Mutating a nanobody against outer membrane porin F

The target was outer membrane porin F from Kordia, possibly a single domain of it.

Target sequence: MKKLNFILILSCFFFVGKVFSQDHSEKIDALAEQLKFKSSISLELKKESVDVLDTIANILKTTSYTYNIESHSGMRGKSSDNLIKTQKRAIIIKKALVKRGINPSRLNTVGFGETSPKTSMPNTRGRSWNERIELIKKE

Starting nanobody, numbered sequentially along the chain: DVQLQESGGGLVQAGGSLRLSCAASGSLSSFDSVGWWRQAPGKEREFVARIYGGSTTRLADSVKGRFTISIDSAENTLALQMNRLKPEDTAVYYCFALGVNGYWGQGTQVTVSS

Predicted structure:
């Protein structure tokens, strides 16, 4: 009897979990905003990003959605250099999530360089609004 | 090294169409994104269109509704269909492929006469 009830609960949780996970976008957005590289030119993540990646990976394991890992840069430097840097950063985030158990087929990478700025508004806390990582759910 | 080779450029009247093609020496599906950039005389190279995330397309605002980007997997070519061309579209068009490394073609000239 307990096994049958446990299977029923797992089945219900699985369907309910898929419905609830569609609302995780705000939490993933907030977490992705905390992902930081050591400097504007670095390909090394800050140590604080490790815990953030753990949390993101745990959320991603609750669903089967595919995500685009978008990396963006500010306007400084040559456009072609920014394109390559942002692509490499996106790949680094993908590898980190794959290491945490996410299937690589669920994660696409795209470096935008500076071609998709968030806004021209100044960053009041020294954080660049345009230099960022985003995880965008694919439909 | 991956080599990219553009073709299909030329001279066309305003309102006309051209189809650009880019052949790659390696599989285009192995890259995280592929696309087209252009450079007009005296200007910096600017984004035109790309495919990423398997099948997601993005076009620059200046070409939306006029240009279409596609991949022919069987021929291993990237295409840019350019319709309702304007003199402002005059540029050298470059194919690019982006993965761990980035690769650019040599470019093909598109000239739109008024």
């Amino acid at each position: 009897m307990k096994k049958l009830n446990f299977i029923l609960i797992l089945s219900c949780f699985f369907f309910v979990g898929k419905v609830f996970s569609q609302d995780h976008s705000e939490k993933i957005d907030a977490l992705a905003e905390q992902l930081k590289f050591k400097s504007s030119i670095s390909l090394e993540l800050k140590k604080e990003s490790v815990d953030v990646l753990d949390t993101i990976a745990n959320i991603l394991k609750t669903t089967s959605y595919t995500y685009n890992i978008e990396s963006h840069s500010g306007m400084r430097g040559k456009s072609s250099d920014n394109l390559i840097k942002t692509q490499k950063r996106a790949i680094i985030i993908k590898k980190a999530l794959v290491k945490r158990g996410i299937n690589p087929s669920r994660l696409n990478t795209v470096g935008f360089g500076e071609t998709s700025p968030k806004t021209s508004m100044p960053n009041t806390r020294g954080r660049s609004w345009n230099e960022r990582i985003e995880l965008i759910k694919k439909e | 090294d991956v080599q990219l080779q553009e073709s299909g450029g030329g001279l066309v009247q305003a309102g006309g169409s051209l189809r650009l093609s880019c052949a790659a020496s390696g599989s285009l599906s192995s890259f995280d994104s592929v696309g087209w950039w252009r450079q007009a005389p005296g200007k910096e190279r600017e984004f035109v269109a790309r495919i990423y995330g398997g099948s997601t397309t993005r076009l620059a605002d200046s070409v939306k509704g006029r240009f279409t980007i596609s991949i022919d997997s069987a021929e291993n070519t990237l295409a840019l269909q350019m319709n309702r061309l304007k003199p402002e579209d005059t540029a050298v068009y470059y194919c690019f492929a982006l993965g761990v490394n980035g690769y650019w073609g040599q470019g093909t000239q598109v000239t739109v006469s008024s």

The structures were predicted, and every binding outcome was inferred from them rather than measured.

Round 1 made the mutation V100W in the nanobody's CDR3, which was predicted to improve binding. V100 had only grazed K88 and I91 on a target helix, whereas W100 lay against both and reached I92 as well. The broad indole ring probably covered a surface that valine was too short to use, formed by the isoleucines and the hydrocarbon stem of the lysine. W100 was carried forward.

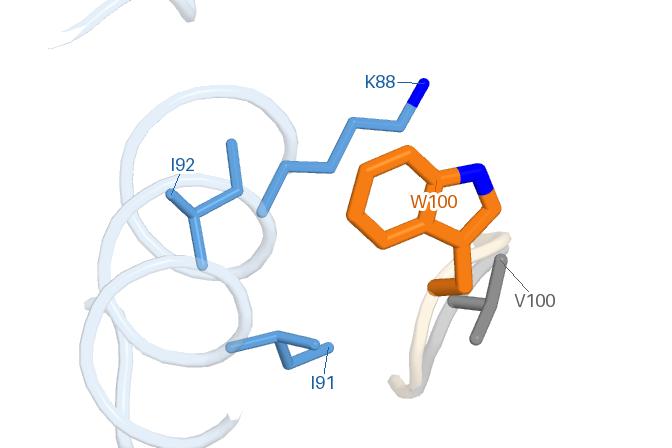
V100W beside target K88, I91 and I92, with the old side chain in gray, the new one in orange and target residues in blue. Each close-up shows one of several predicted models, with close polar atoms joined by dashes; the text goes by what most predictions agree on, which may be fewer bonds.

Round 2 tried G53V in CDR2, and the variant was a far poorer predicted binder than the best design so far. The backbone of G53 had made a hydrogen bond to K138 in a target loop. With valine there, the complex could not be modelled reliably. Glycine permits close approaches and backbone angles that a branched side chain hinders, and either could have mattered.

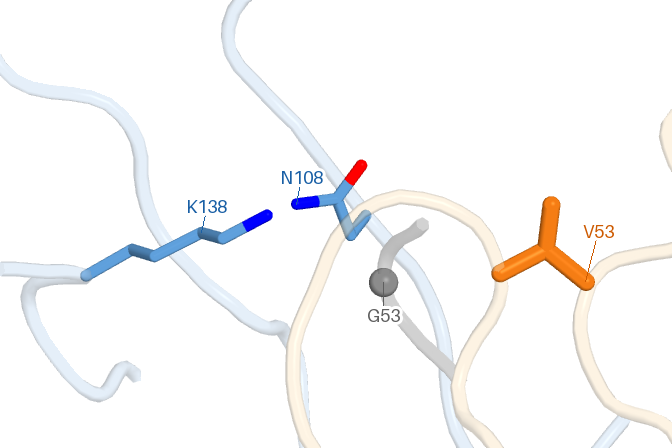
G53V overlaid on the earlier design's pose, with target N108 and K138.

In round 3, Y52I in CDR2 was predicted to impair binding severely. Y52 had rested against V110 on a target strand, and the isoleucine variant had no dependable placement on the target. Isoleucine is also hydrophobic, so the tyrosine's flat shape, reach or hydroxyl group may have been what the site needed.

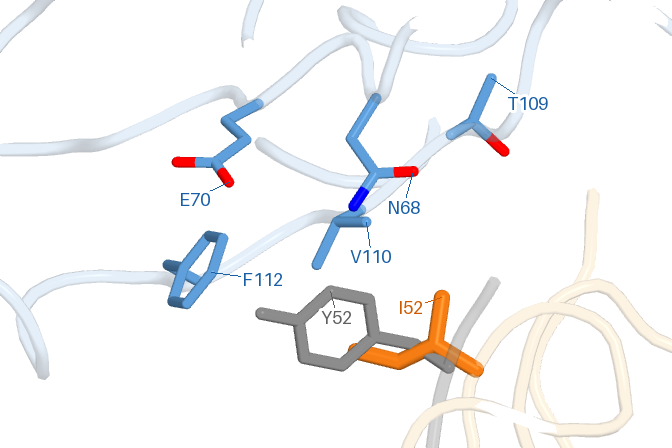
Y52I with target N68, E70, T109, V110 and F112.

Round 4 combined D32S in CDR1 with Y52F, and the predicted effect was strongly negative. D32 had leaned on target Q87 and hydrogen-bonded to T109, while Y52 had contacted V110. Serine shortened the first side chain and phenylalanine removed the hydroxyl from the second. The resulting binding mode was uncertain, and the loss could not be assigned to either mutation alone.

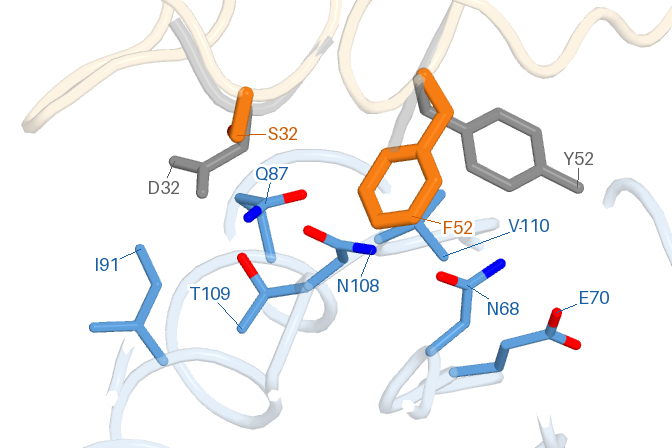
D32S and Y52F overlaid on the earlier design's pose, with target N68, E70, Q87, I91, N108, T109 and V110.

Round 5 tested D32N, which left predicted binding essentially unchanged. Like the aspartate, N32 sat against target Q87 and hydrogen-bonded to T109, and it added a hydrogen bond to Q87. Elsewhere, nanobody R58 and W104 picked up contacts with target S116 and S80, respectively, without a net benefit. Asparagine is about the size of aspartate but neutral, which suggested that shape and hydrogen bonding mattered more here than charge. D32 was retained.

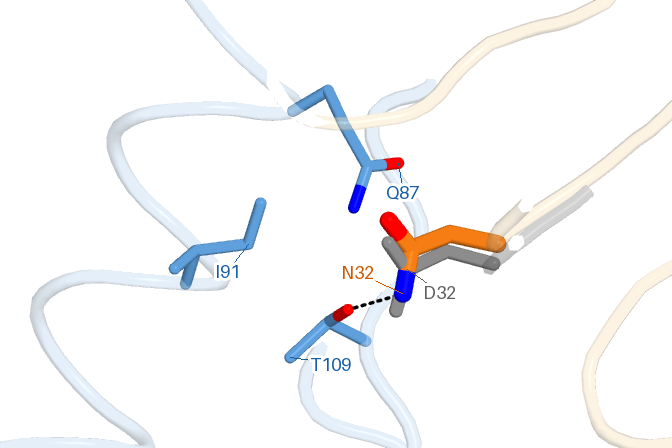
D32N with target Q87, I91 and T109.

Round 6 introduced G53R, a mutation expected to reduce affinity sharply. In place of the arrangement in which the G53 backbone bonded to target K138, the prediction gave no trustworthy complex. Arginine could have been repelled by the lysine, but neutral valine had also been very unfavorable, so a need for glycine's small size or flexibility fitted both results better.

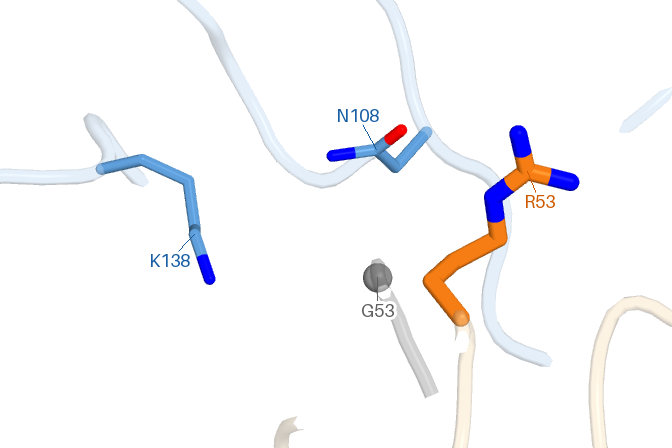
G53R with target N108 and K138.

Round 7 changed CDR3 with F96L, giving a better predicted binder. F96 had pressed against L83 on the target helix, while L96 only brushed it, and the nanobody's framework residue W37 lost its contact with target S79. These reduced contacts did not explain the gain. The smaller side chain may have eased crowding, though that remained a guess. L96 joined W100 in the best design so far.

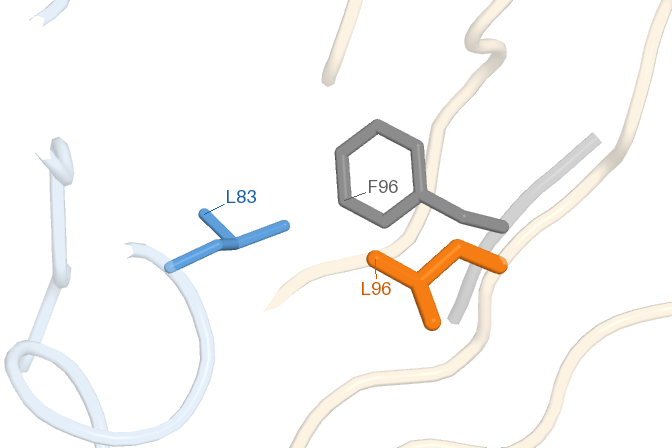
F96L next to target L83.

In round 8, the CDR3 mutation L98N was far inferior by the score. L98 had lain across L83 and Q87 of the target helix, and N98 kept only Q87. Nanobody L96 now made firmer contact with L83, but this did not make up the difference. A polar amide was probably a poor substitute for leucine beside the hydrophobic L83.

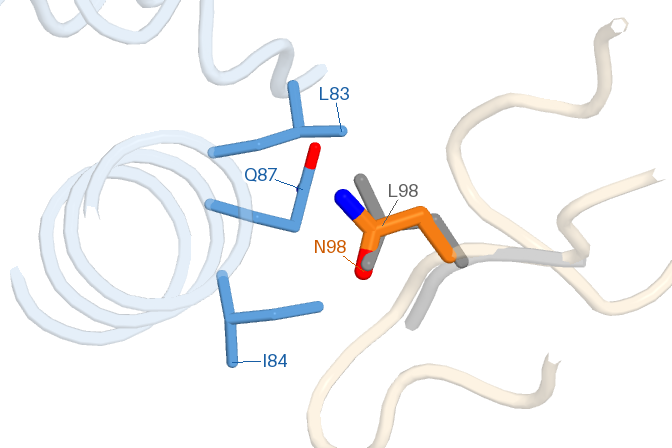
L98N with target L83, I84 and Q87.

Round 9 paired R58Q in CDR2 with G102A in CDR3, and together they were expected to enhance affinity. R58 had contacted F112 in a target loop and made hydrogen bonds to T115, including to its backbone. Q58 kept F112 but gave up those bonds. G102 had made no consistent contact, whereas the methyl group of A102 settled against I84 on the target helix. Nanobody D32 also gained a hydrogen bond to Q87, and Y52 gained contact with F112. The added hydrophobic packing was a plausible source of the benefit, but neither mutation was tested alone. Both were carried forward.

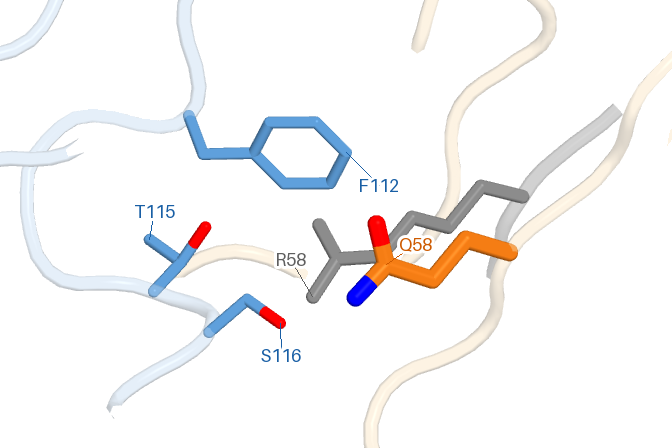
R58Q with target F112, T115 and S116.

Round 10 made R50S in CDR2 along with L96W, and the pair was predicted to impair binding greatly. R50 had rested on target F112 and hydrogen-bonded to T115, but the short S50 made no lasting contact with the target. W96 packed against L83, which L96 had scarcely reached. Losing the arginine's reach could have caused the drop, as could returning a bulky ring to position 96, and this round did not separate the two.

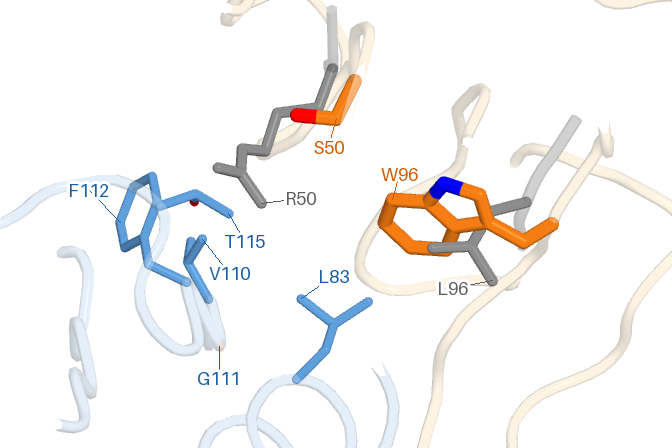
R50S and L96W with target L83, V110, G111, F112 and T115.

For round 11, G54R in CDR2 was combined with L98K, with a large negative predicted effect. G54 had been at the edge of contact with target K138, and L98 had covered L83 and Q87. The variant could not be placed with any confidence. It brought one positive charge near a lysine and another onto a partly hydrophobic patch, so either mutation could have been responsible.

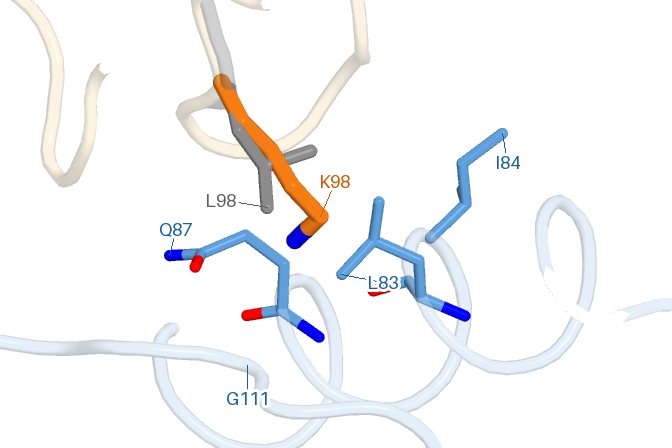
L98K overlaid on the earlier design's pose, with target L83, I84, Q87 and G111.

Round 12 tried Y52D and produced a much poorer predicted binder. Y52 had spanned target V110 and F112, while D52 touched V110 alone, and the neighboring G53 lost its backbone hydrogen bond to K138. Together with Y52I, this suggested that the large aromatic side chain both covered the hydrophobic surface and helped hold CDR2 in position.

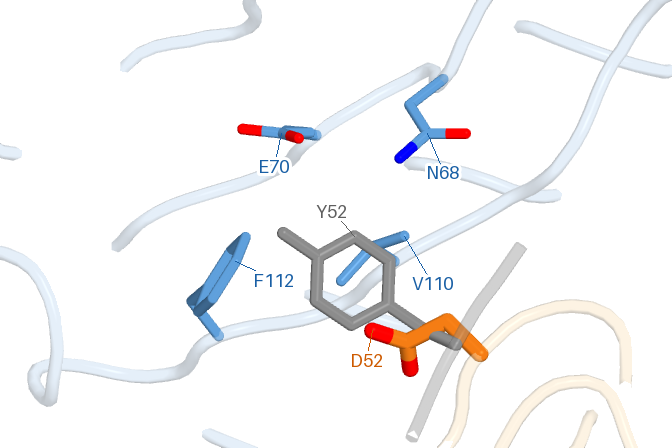
Y52D with target N68, E70, V110 and F112.

In round 13, L98E was expected to reduce affinity substantially. E98 kept the leucine's contact with target Q87 but lost L83, and the nanobody shifted on the target. Its D32 left Q87 and formed a salt bridge with K94, and its Q58 came away from F112. New contacts from framework W37 to target I84 and from framework E44 to target K78 did not compensate. As with asparagine, a polar group seemed unable to replace the leucine's packing against L83.

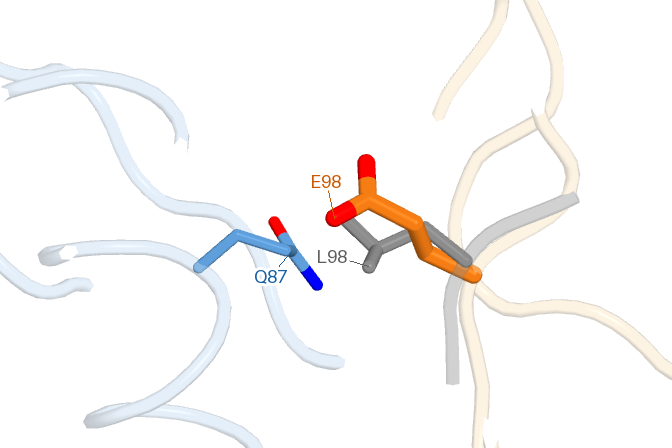
L98E with target Q87, the old binder overlaid on the new pose.

Round 14 tested W100I, which scored as far inferior to the best design so far. W100 had covered target K88, I91 and I92, but I100 only skimmed I91. Nanobody D32 no longer packed against Q87, nor A102 against I84, although Q58 gained a hydrogen bond to the backbone of T115. Isoleucine thus resembled the original valine, suggesting that this patch called for a broad side chain as well as a hydrophobic one.

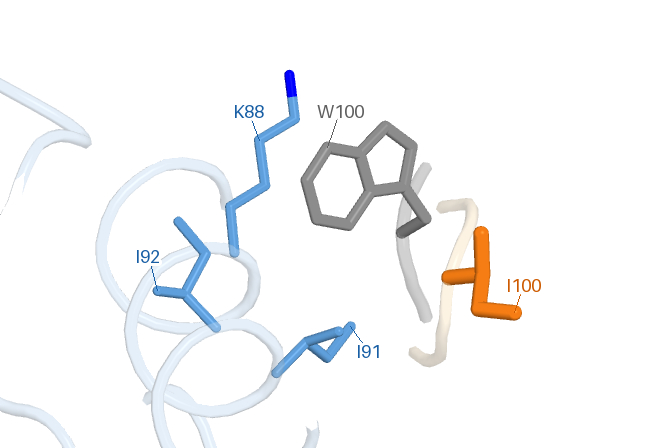
W100I with target K88, I91 and I92.

Round 15 brought together S33L in CDR1 and S55H in CDR2, and the predicted effect was heavily negative. S33 had had no regular partner on the target, and L33 made only slight contact with V110 and G111. S55 had lightly touched target K138, while H55 made no sustained contact. The G53 hydrogen bond to K138 and the Q58 contact with F112 both disappeared. One or both of the larger side chains may have disturbed the seating of CDR2.

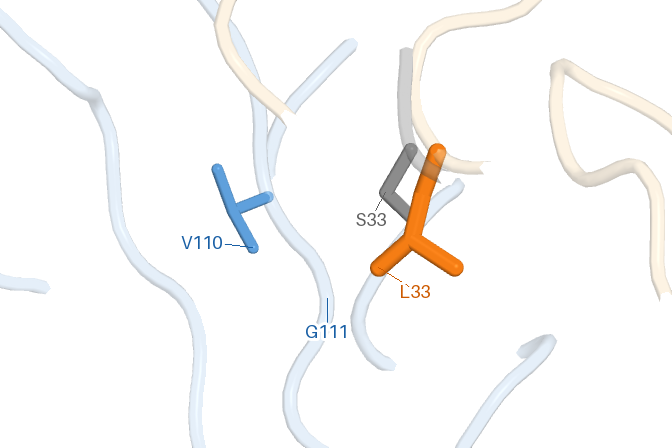
S33L with target V110 and G111.

Round 16 combined Y52I with the reversion Q58R, and the result was a far poorer predicted binder. I52 retained target V110 but lost the tyrosine's contact with F112. R58 lay against F112, as Q58 had, and added a salt bridge to E70 on a target strand. Nanobody S55 gained a hydrogen bond to K138, while G53 lost its own. The earlier result for Y52I alone made that mutation the likely cause, and the new polar contacts did not rescue the pair.

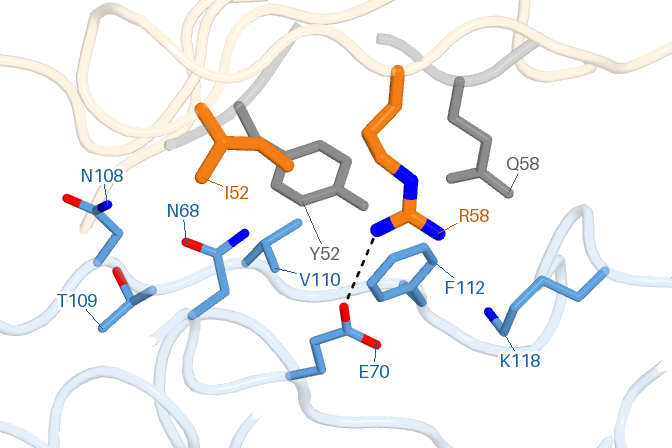
Y52I and Q58R with target N68, E70, N108, T109, V110, F112 and K118.

In round 17, D32Y together with Y52I was predicted to impair binding markedly. D32 had been tucked against target Q87 and T109, hydrogen-bonding to both, and Y52 had covered V110 and F112. No convincing complex emerged for the variant. Tyrosine may have been too large for position 32, but Y52I alone had already been very damaging, so little could be concluded about D32Y.

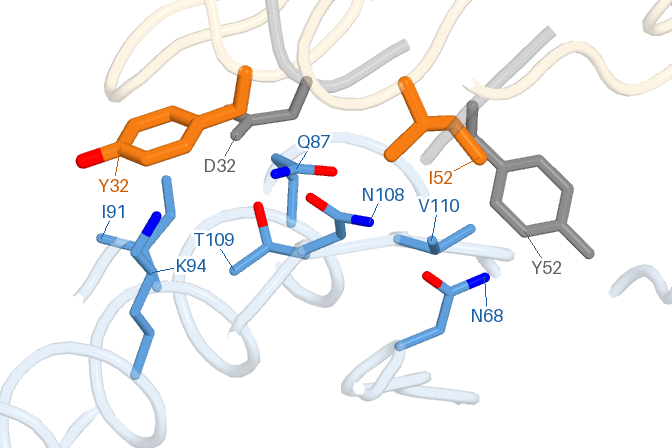
D32Y and Y52I with target N68, Q87, I91, K94, N108, T109 and V110.

The best design overall was the one from round 9, carrying R58Q, F96L, V100W and G102A. It was a far better predicted binder than the starting nanobody, and its interface was modelled with confidence.

Final sequence: DVQLQESGGGLVQAGGSLRLSCAASGSLSSFDSVGWWRQAPGKEREFVARIYGGSTTQLADSVKGRFTISIDSAENTLALQMNRLKPEDTAVYYCLALGWNAYWGQGTQVTVSS

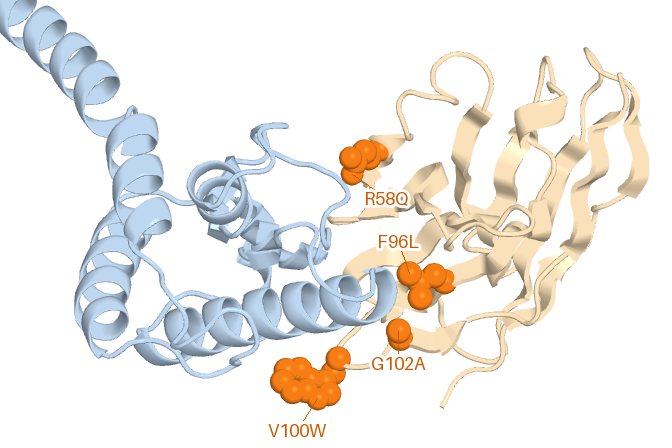
The whole final complex, with the target in pale blue, the nanobody in pale orange and side chains that differ from the start as orange spheres.

Along the target helix, the predictions favored hydrophobic side chains of well-matched size in CDR3. They preferred tryptophan at nanobody position 100 to cover K88, I91 and I92, leucine at 98 against L83 and Q87, and leucine over phenylalanine at 96. Alanine at 102 against I84 and glutamine at 58 against F112 were favored as a pair. Framework W37 and F47 contacted target L83 and T115, respectively, but were never varied.

Across the target's strands and loops, the predictions favored tyrosine at 52 over V110 and F112, followed by glycine at 53 with its backbone bonded to K138. Position 32 accepted either aspartate or asparagine to hydrogen-bond with Q87 and T109. R50 against F112 and T115 also appeared worth keeping, though it was only replaced alongside another mutation. The changes to avoid, by these predictions, were polar or charged residues at 98, smaller aliphatic residues at 100, non-aromatic residues at 52 and bulkier residues at 53. New salt bridges did not offset the loss of hydrophobic packing in the variants that formed them.